Q: The target is a DUF2442 domain-containing protein from Bacteroidota: MKFTETILDDEVKPVKVVKAELLSDFKIFLIFDDSHQQIVDFYDFLRFSKHESTRKFLNPALFQNFSIVNGNLNWNDYEMCFPIWDLYIGNIVK

The starting binder is a nanobody, numbered sequentially along its chain: DVQLVESGGGLVQPGGSLRLSCAASESIAGINILAWYRQGPGEQRELVAVINSKGDTAYADSVKGRFTISRDNAKNMVYLLMSNLRPEDTAVYYCNRNDEEPWGQGTQVTVSS

In silico complex, binder last:
């Protein structure tokens, strides 16, 4: 059995968040390392979650305490984080 | 290279309103994110409002409910309508696309108590 390799060599890199600015109403403005920019709205995700460990971030004091870790948003030691491409396209609602 | 020029600042009393304008030298239709920043005396520049090409907006907590960002792609303009102004809104206001150099001259807003 022979396999023909047809994979094109393109440079698919994971994008990284380089700047995150907290805004009102559970929105965060993001800048990625490819200069892509996005406004992400977390409110509907938070309020419709069935998990208390997620809904607790409707408390603004908890929501504001995010950081950029390994090029992605991180809350409370990975208690809440998101796939980077969901942040990139601004679609985090399930 | 697009140039962004701020105008519309001035002296206003507390509770007053102003509309800031940002005129672009080229089409803004292809620019996804446009934003207003401000820098008060002795302070770091801060993001005030942001708007994307779909018209989605976001605001700093300090201005939410009082400021409105808008864009007019046909006129190559970005606006910041400021209402119910407070002394702490006193700053130089800047329009920018990327939080990157170069910054324009800005437009001074002064709210006297």
């Amino acid at each position: 059995m022979k396999f023909t390799e047809t994979i094109l060599d393109d440079e698919v890199k994971p994008v990284k968040v380089v700047k995150a600015e907290l805004l009102s109403d559970f929105k965060i403005f993001l800048i990625f390392d490819d200069s892509h920019q996005q406004i992400v709205d977390f409110y509907d995700f938070l309020r419709f979650s069935k998990h208390e460990s997620t809904r607790k971030f409707l408390n603004p004091a908890l929501f504001q305490n995010f950081s950029i870790v390994n090029g992605n948003l991180n809350w409370n030691d990975y208690e809440m984080c998101f796939p980077i491409w969901d942040l990139y396209i601004g679609n985090i609602v399930k | 290279d697009v140039q962004l020029v701020e105008s519309g600042g001035g002296l206003v009393q507390p509770g007053g309103s102003l509309r800031l304008s940002c005129a672009a030298s080229e089409s803004i239709a292809g620019i996804n994110i446009l934003a207003w920043y401000r820098q008060g005396p002795g302070e770091q520049r801060e993001l005030v409002a942001v708007i994307n090409s779909k018209g989605d907006t976001a605001y700093a907590d300090s201005v939410k409910g009082r400021f409105t960002i808008s864009r007019d792609n046909a006129k190559n303009m970005v606006y910041l309508l400021m209402s119910n102004l407070r002394p702490e809104d006193t700053a130089v206001y800047y329009c920018n696309r990327n939080d990157e150099e170069p910054w324009g001259q800005g437009t001074q807003v002064t709210v006297s108590s």

Where do they meet?

A: Mostly along the target's strands. Binder I33, L47 and V50 cover a hydrophobic patch formed by target L23, F29 and I39. Around it, the binder hydrogen-bonds to target S24, K27 and Q37, while its K64 and D99 form salt bridges with target D25 and K19, respectively. All structures and binding changes here are computed predictions, not observations.

Q: What happens with D56M and R97L in the binder?

A: D56 in CDR2 grazes target I39, and R97 in CDR3 hydrogen-bonds through its backbone to target Q37. Predicted binding is stronger, so this candidate becomes the baseline, the design that further changes build on. M56 lies against target K27, I39 and D41, L97 keeps the backbone bond, and binder N32 gains a bond to Q37's backbone. Methionine's packing may help, but neither change is isolated.

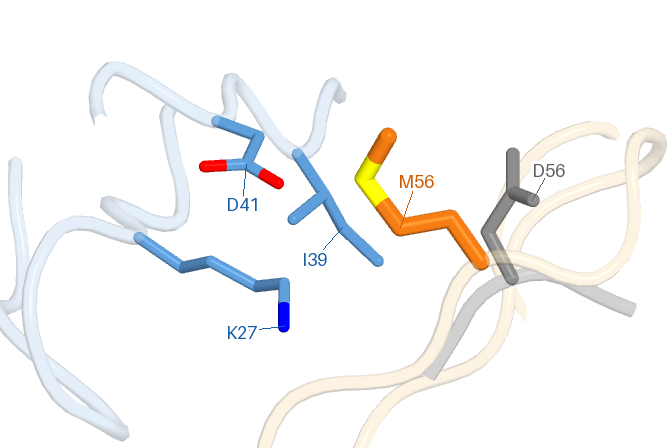
D56M beside target K27, I39 and D41, with the old side chain gray, the new one orange and target residues blue. These views use one predicted model apiece and draw its polar contacts as dashes; the discussion ignores those that don't recur across predictions.

Q: And D99Y, in CDR3?

A: D99 pairs with target K19. Computed binding goes down. Tyrosine rests on target I31, probably too little compensation for the lost salt bridge. Binder N32 also loses its bond, and binder I33 its packing against target F29 and I39.

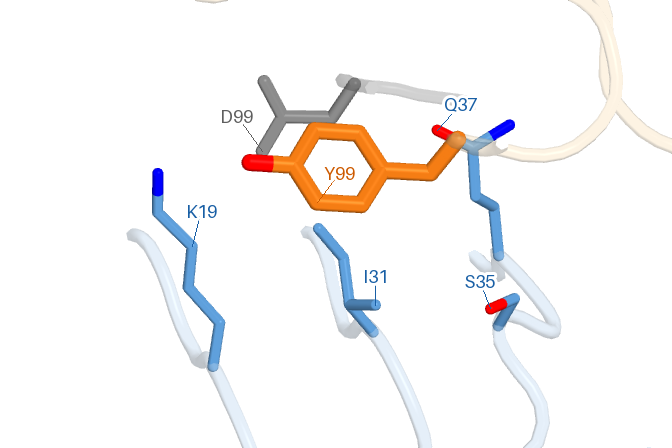
D99Y with target K19, I31, S35 and Q37.

Q: What about V50D?

A: V50 in CDR2 sits against target F29 and I39. The predicted loss is large, and no reliable binding pose emerges. Burying a charge against hydrophobic side chains is probably costly.

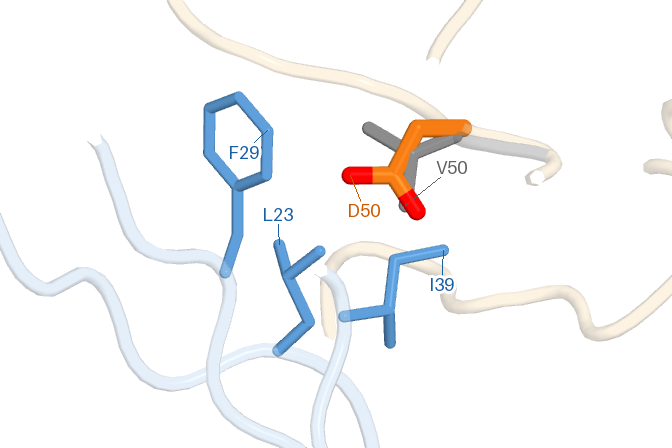
V50D laid onto the earlier pose, with target L23, F29 and I39.

Q: How do T57A and Y59E fare together?

A: Both CDR2 residues hydrogen-bond through their backbones, T57 to target K27 and Y59 to target S24. The pair is computed to be strongly unfavorable, leaving the binder's placement uncertain. Backbone contacts don't explain this, and either change could be responsible.

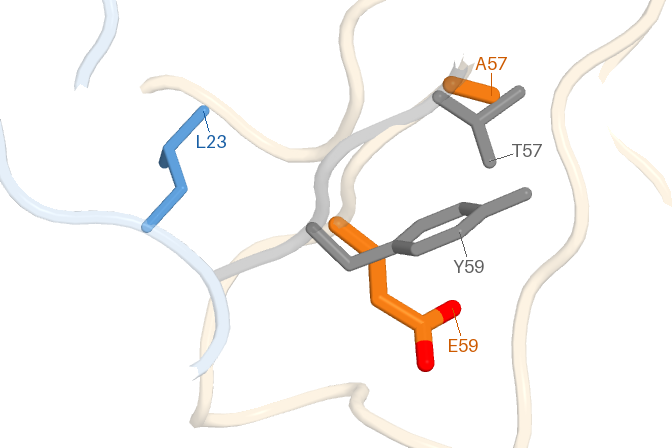
T57A and Y59E laid onto the earlier pose, with target L23.

Q: And Y59R alone?

A: Y59 bonds backbone to backbone with target S24. Predicted binding is about the same, and the baseline stays. Arginine keeps that bond and adds another from its backbone to S24, neither requiring a particular side chain.

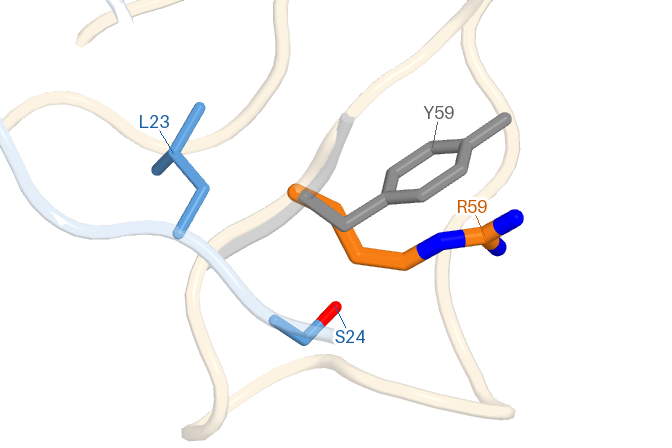
Y59R with target L23 and S24.

Q: What does M56D with D99E do?

A: M56 contacts target K27, I39 and D41, while D99 pairs with target K19. Computed binding hardly moves, so neither change is kept. D56 only brushes I39, E99 meets target I31 without the salt bridge, and binder D61 gains a hydrogen bond to target S24. The changes may offset each other, or both may matter little here.

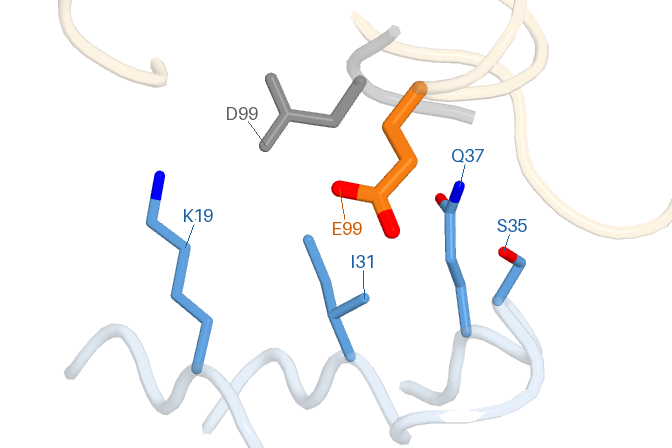
D99E with target K19, I31, S35 and Q37.

Q: What about E100D?

A: E100 in CDR3 has no steady contact with the target. The change is computed to be favorable and joins the baseline. The shorter aspartate lightly touches target S35, which hardly explains the result.

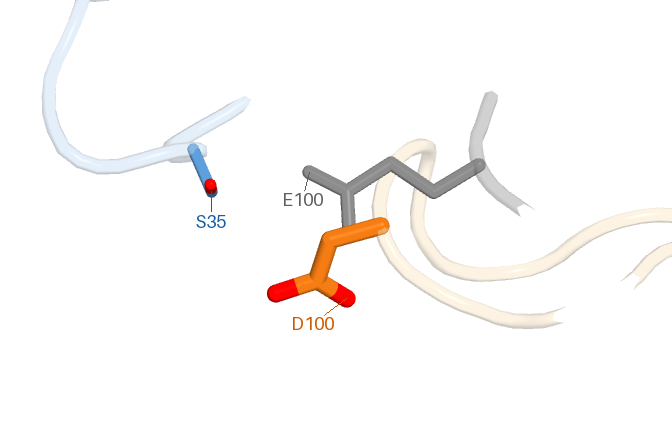
E100D with target S35.

Q: And N32F with N52A?

A: N32 in CDR1 skims target Q37 and Q38, and N52 in CDR2 skims target I39. Predicted binding is far weaker, with no dependable pose. Phenylalanine may crowd the target strand, but its effect can't be separated from that of N52A.

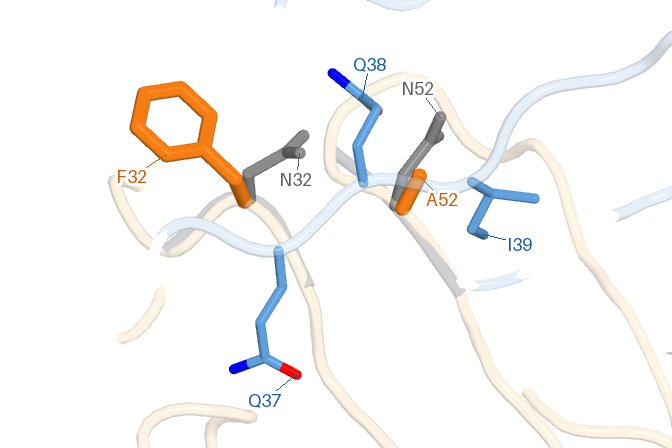
N32F and N52A laid onto the earlier pose, with target Q37, Q38 and I39.

Q: How does D100S do?

A: D100 just reaches target S35. This is a predicted loss, so aspartate stays. Serine makes no lasting contact, suggesting that the carboxylate contributes something despite its light touch.

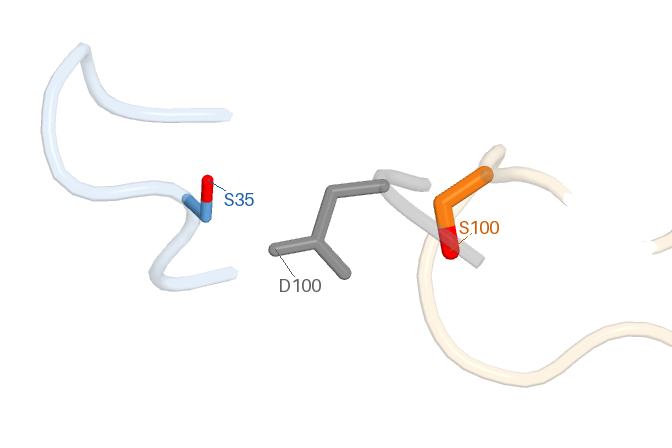
D100S with target S35.

Q: What about D99E by itself?

A: In the current baseline, D99 rests against target I31. Computed binding goes up, and this candidate becomes the baseline. E99 keeps that packing, forms a salt bridge with target K19 and bonds through its backbone to target Q37. Binder N98 gains a hydrogen bond to the backbone of target S35, and binder D100 also bonds to S35. The extra methylene plausibly lets the acid reach K19 while the loop settles. The earlier candidate with E99 had D56 and E100, so context may matter.

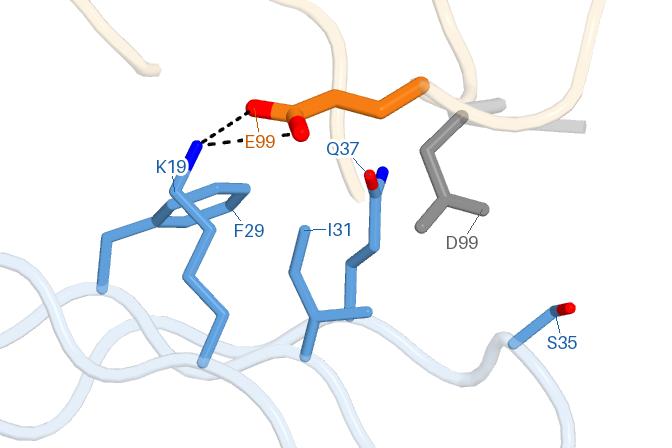
D99E with target K19, F29, I31, S35 and Q37.

Q: And Y59K?

A: Y59 still holds target S24 backbone to backbone. Predicted binding is essentially unchanged, and tyrosine stays. Like arginine, lysine preserves that link and adds a backbone bond to S24.

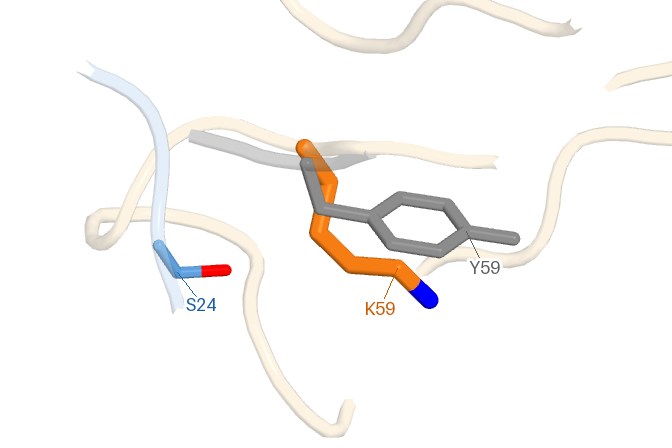
Y59K with target S24.

Q: What about Y59H?

A: Starting from the same bond to target S24, the change is computed to be neutral and isn't kept. Histidine bonds as lysine does, while binder N32 loses its bond to target Q37. Position 59 seems to work mainly through its backbone.

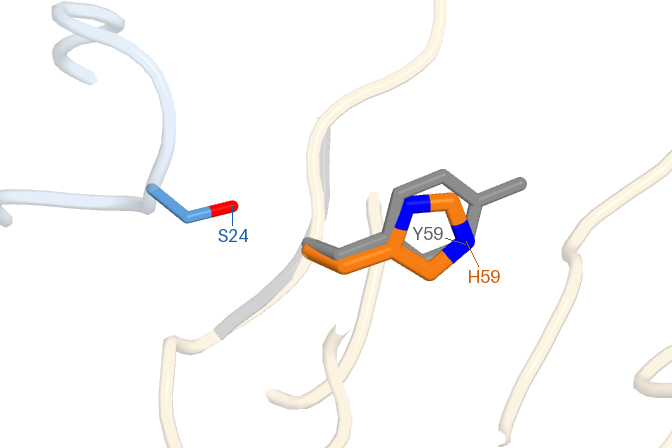
Y59H with target S24.

Q: What does N32L do?

A: N32 hydrogen-bonds to the backbone of target Q37. Computed binding goes down sharply, and the binder can't be placed with confidence. Leucine's side chain cannot make that bond, but Y59H loses it at no evident cost, so a poor fit for a branched, nonpolar group may matter more.

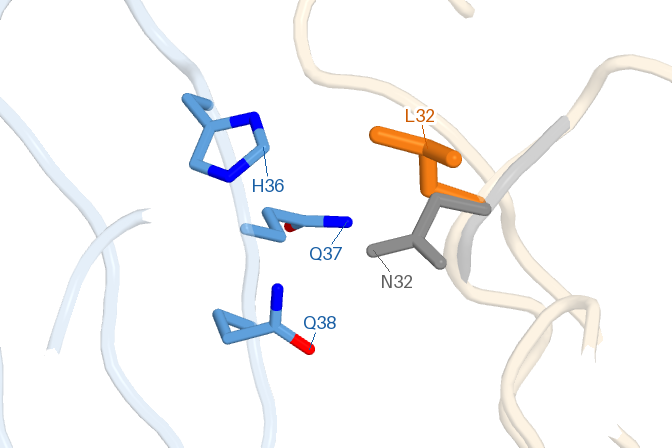
N32L laid onto the earlier pose, with target H36, Q37 and Q38.

Q: And D100E on this baseline?

A: D100 now hydrogen-bonds to target S35. The result is a large predicted loss. Glutamate still bonds to S35, but the bonds from binder N98 to S35 and binder E99 to target Q37 disappear. E99 presses against target K19 and lies near the like charge of target E21. The longer side chain probably shifts the loop.

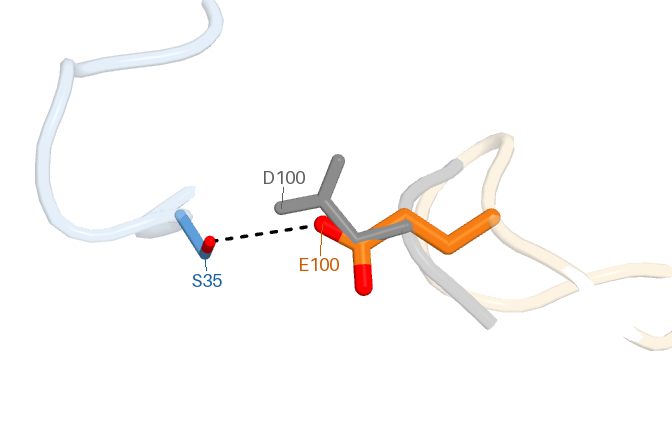
D100E with target S35.

Q: How does A58Y fare?

A: A58 in CDR2 nestles among target L23, K27 and I39. Predicted binding is much weaker, and no convincing complex forms. A space that suits a methyl group likely cannot take an aromatic ring.

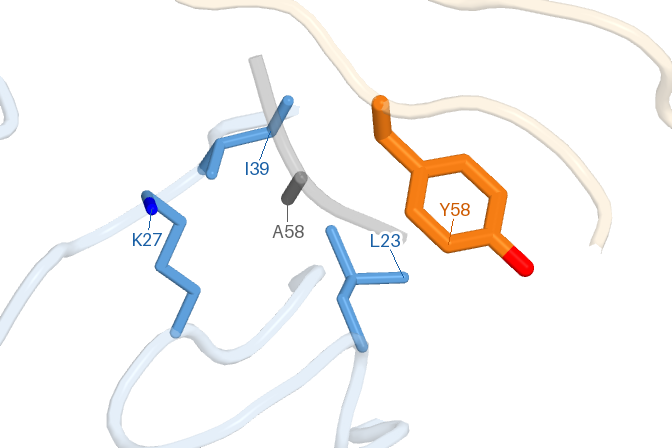
A58Y with target L23, K27 and I39.

Q: What about E99R?

A: E99 engages target K19, I31 and Q37. The change is computed to be highly unfavorable. Arginine keeps only the I31 packing, and binder L97 and N98 lose their bonds to target Q37 and S35. A positive charge near K19 probably turns attraction into repulsion and unsettles the loop.

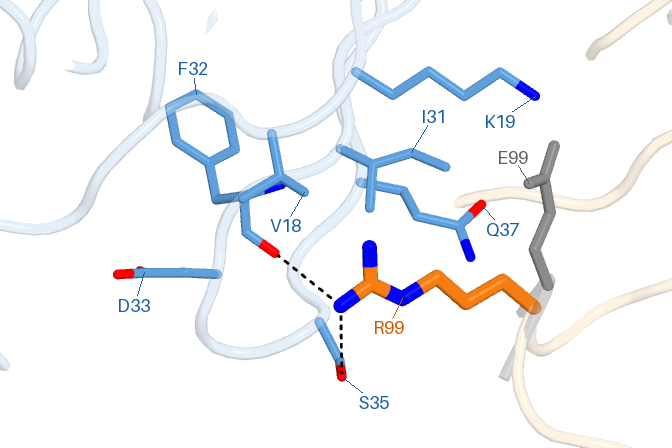
E99R with target residues including K19, I31, S35 and Q37.

Q: And D100E together with E101G?

A: D100 bonds to target S35, while E101 has no stable partner on the target. Computed binding goes down, so the baseline stands. Neither new residue holds a contact. As with D100E alone, binder E99 leans on target K19, and the bonds from binder N98 to S35 and E99 to target Q37 vanish. The loss is milder, perhaps because glycine adds flexibility or removes a charge.

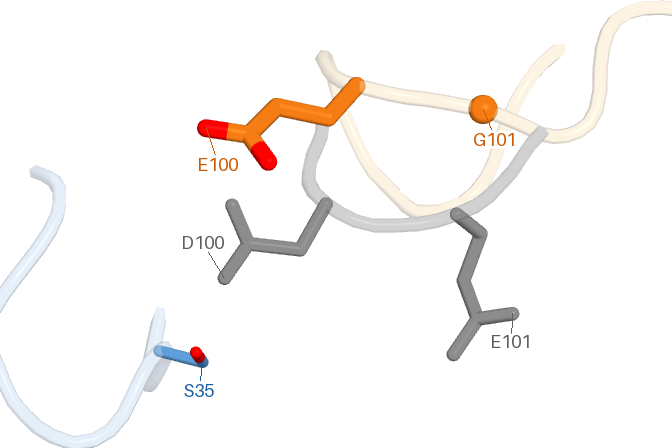
D100E and E101G with target S35.

Q: Which candidate is best overall?

A: The one carrying D56M, R97L, D99E and E100D, with a confidently modelled interface and far stronger predicted binding than the start: DVQLVESGGGLVQPGGSLRLSCAASESIAGINILAWYRQGPGEQRELVAVINSKGMTAYADSVKGRFTISRDNAKNMVYLLMSNLRPEDTAVYYCNLNEDEPWGQGTQVTVSS

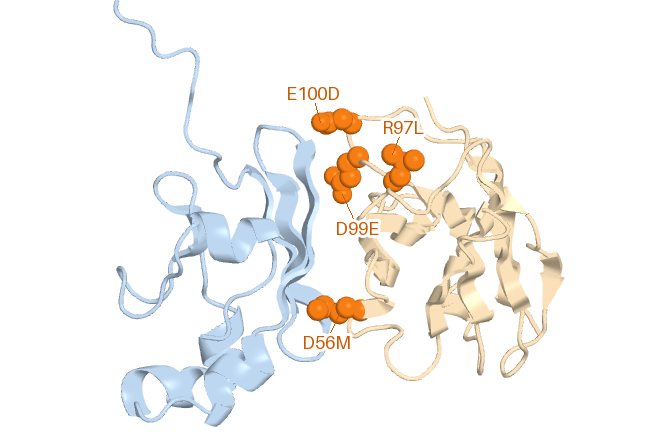
The final complex, with the target pale blue, the binder pale orange and side chains that differ from the start as orange spheres.

Q: What does this target want from a binder?

A: The predictions favor nonpolar cover for target L23, F29 and I39, supplied by binder I33, L47, V50 and a small A58. M56 extends that cover, though its predicted gain comes paired with L97. In CDR3 they favor acids of particular lengths: glutamate at 99 for target K19 and aspartate at 100 for target S35, with the loop hydrogen-bonded to S35 and Q37. A small, polar asparagine suits binder position 32. Binder D61 and K64 hold target S24 and D25, while position 59 accepts tyrosine, arginine, lysine or histidine.

The predictions disfavor an acid at binder position 50, bulk at 58, larger hydrophobic residues at 32, arginine or tyrosine at 99, and glutamate or serine at 100.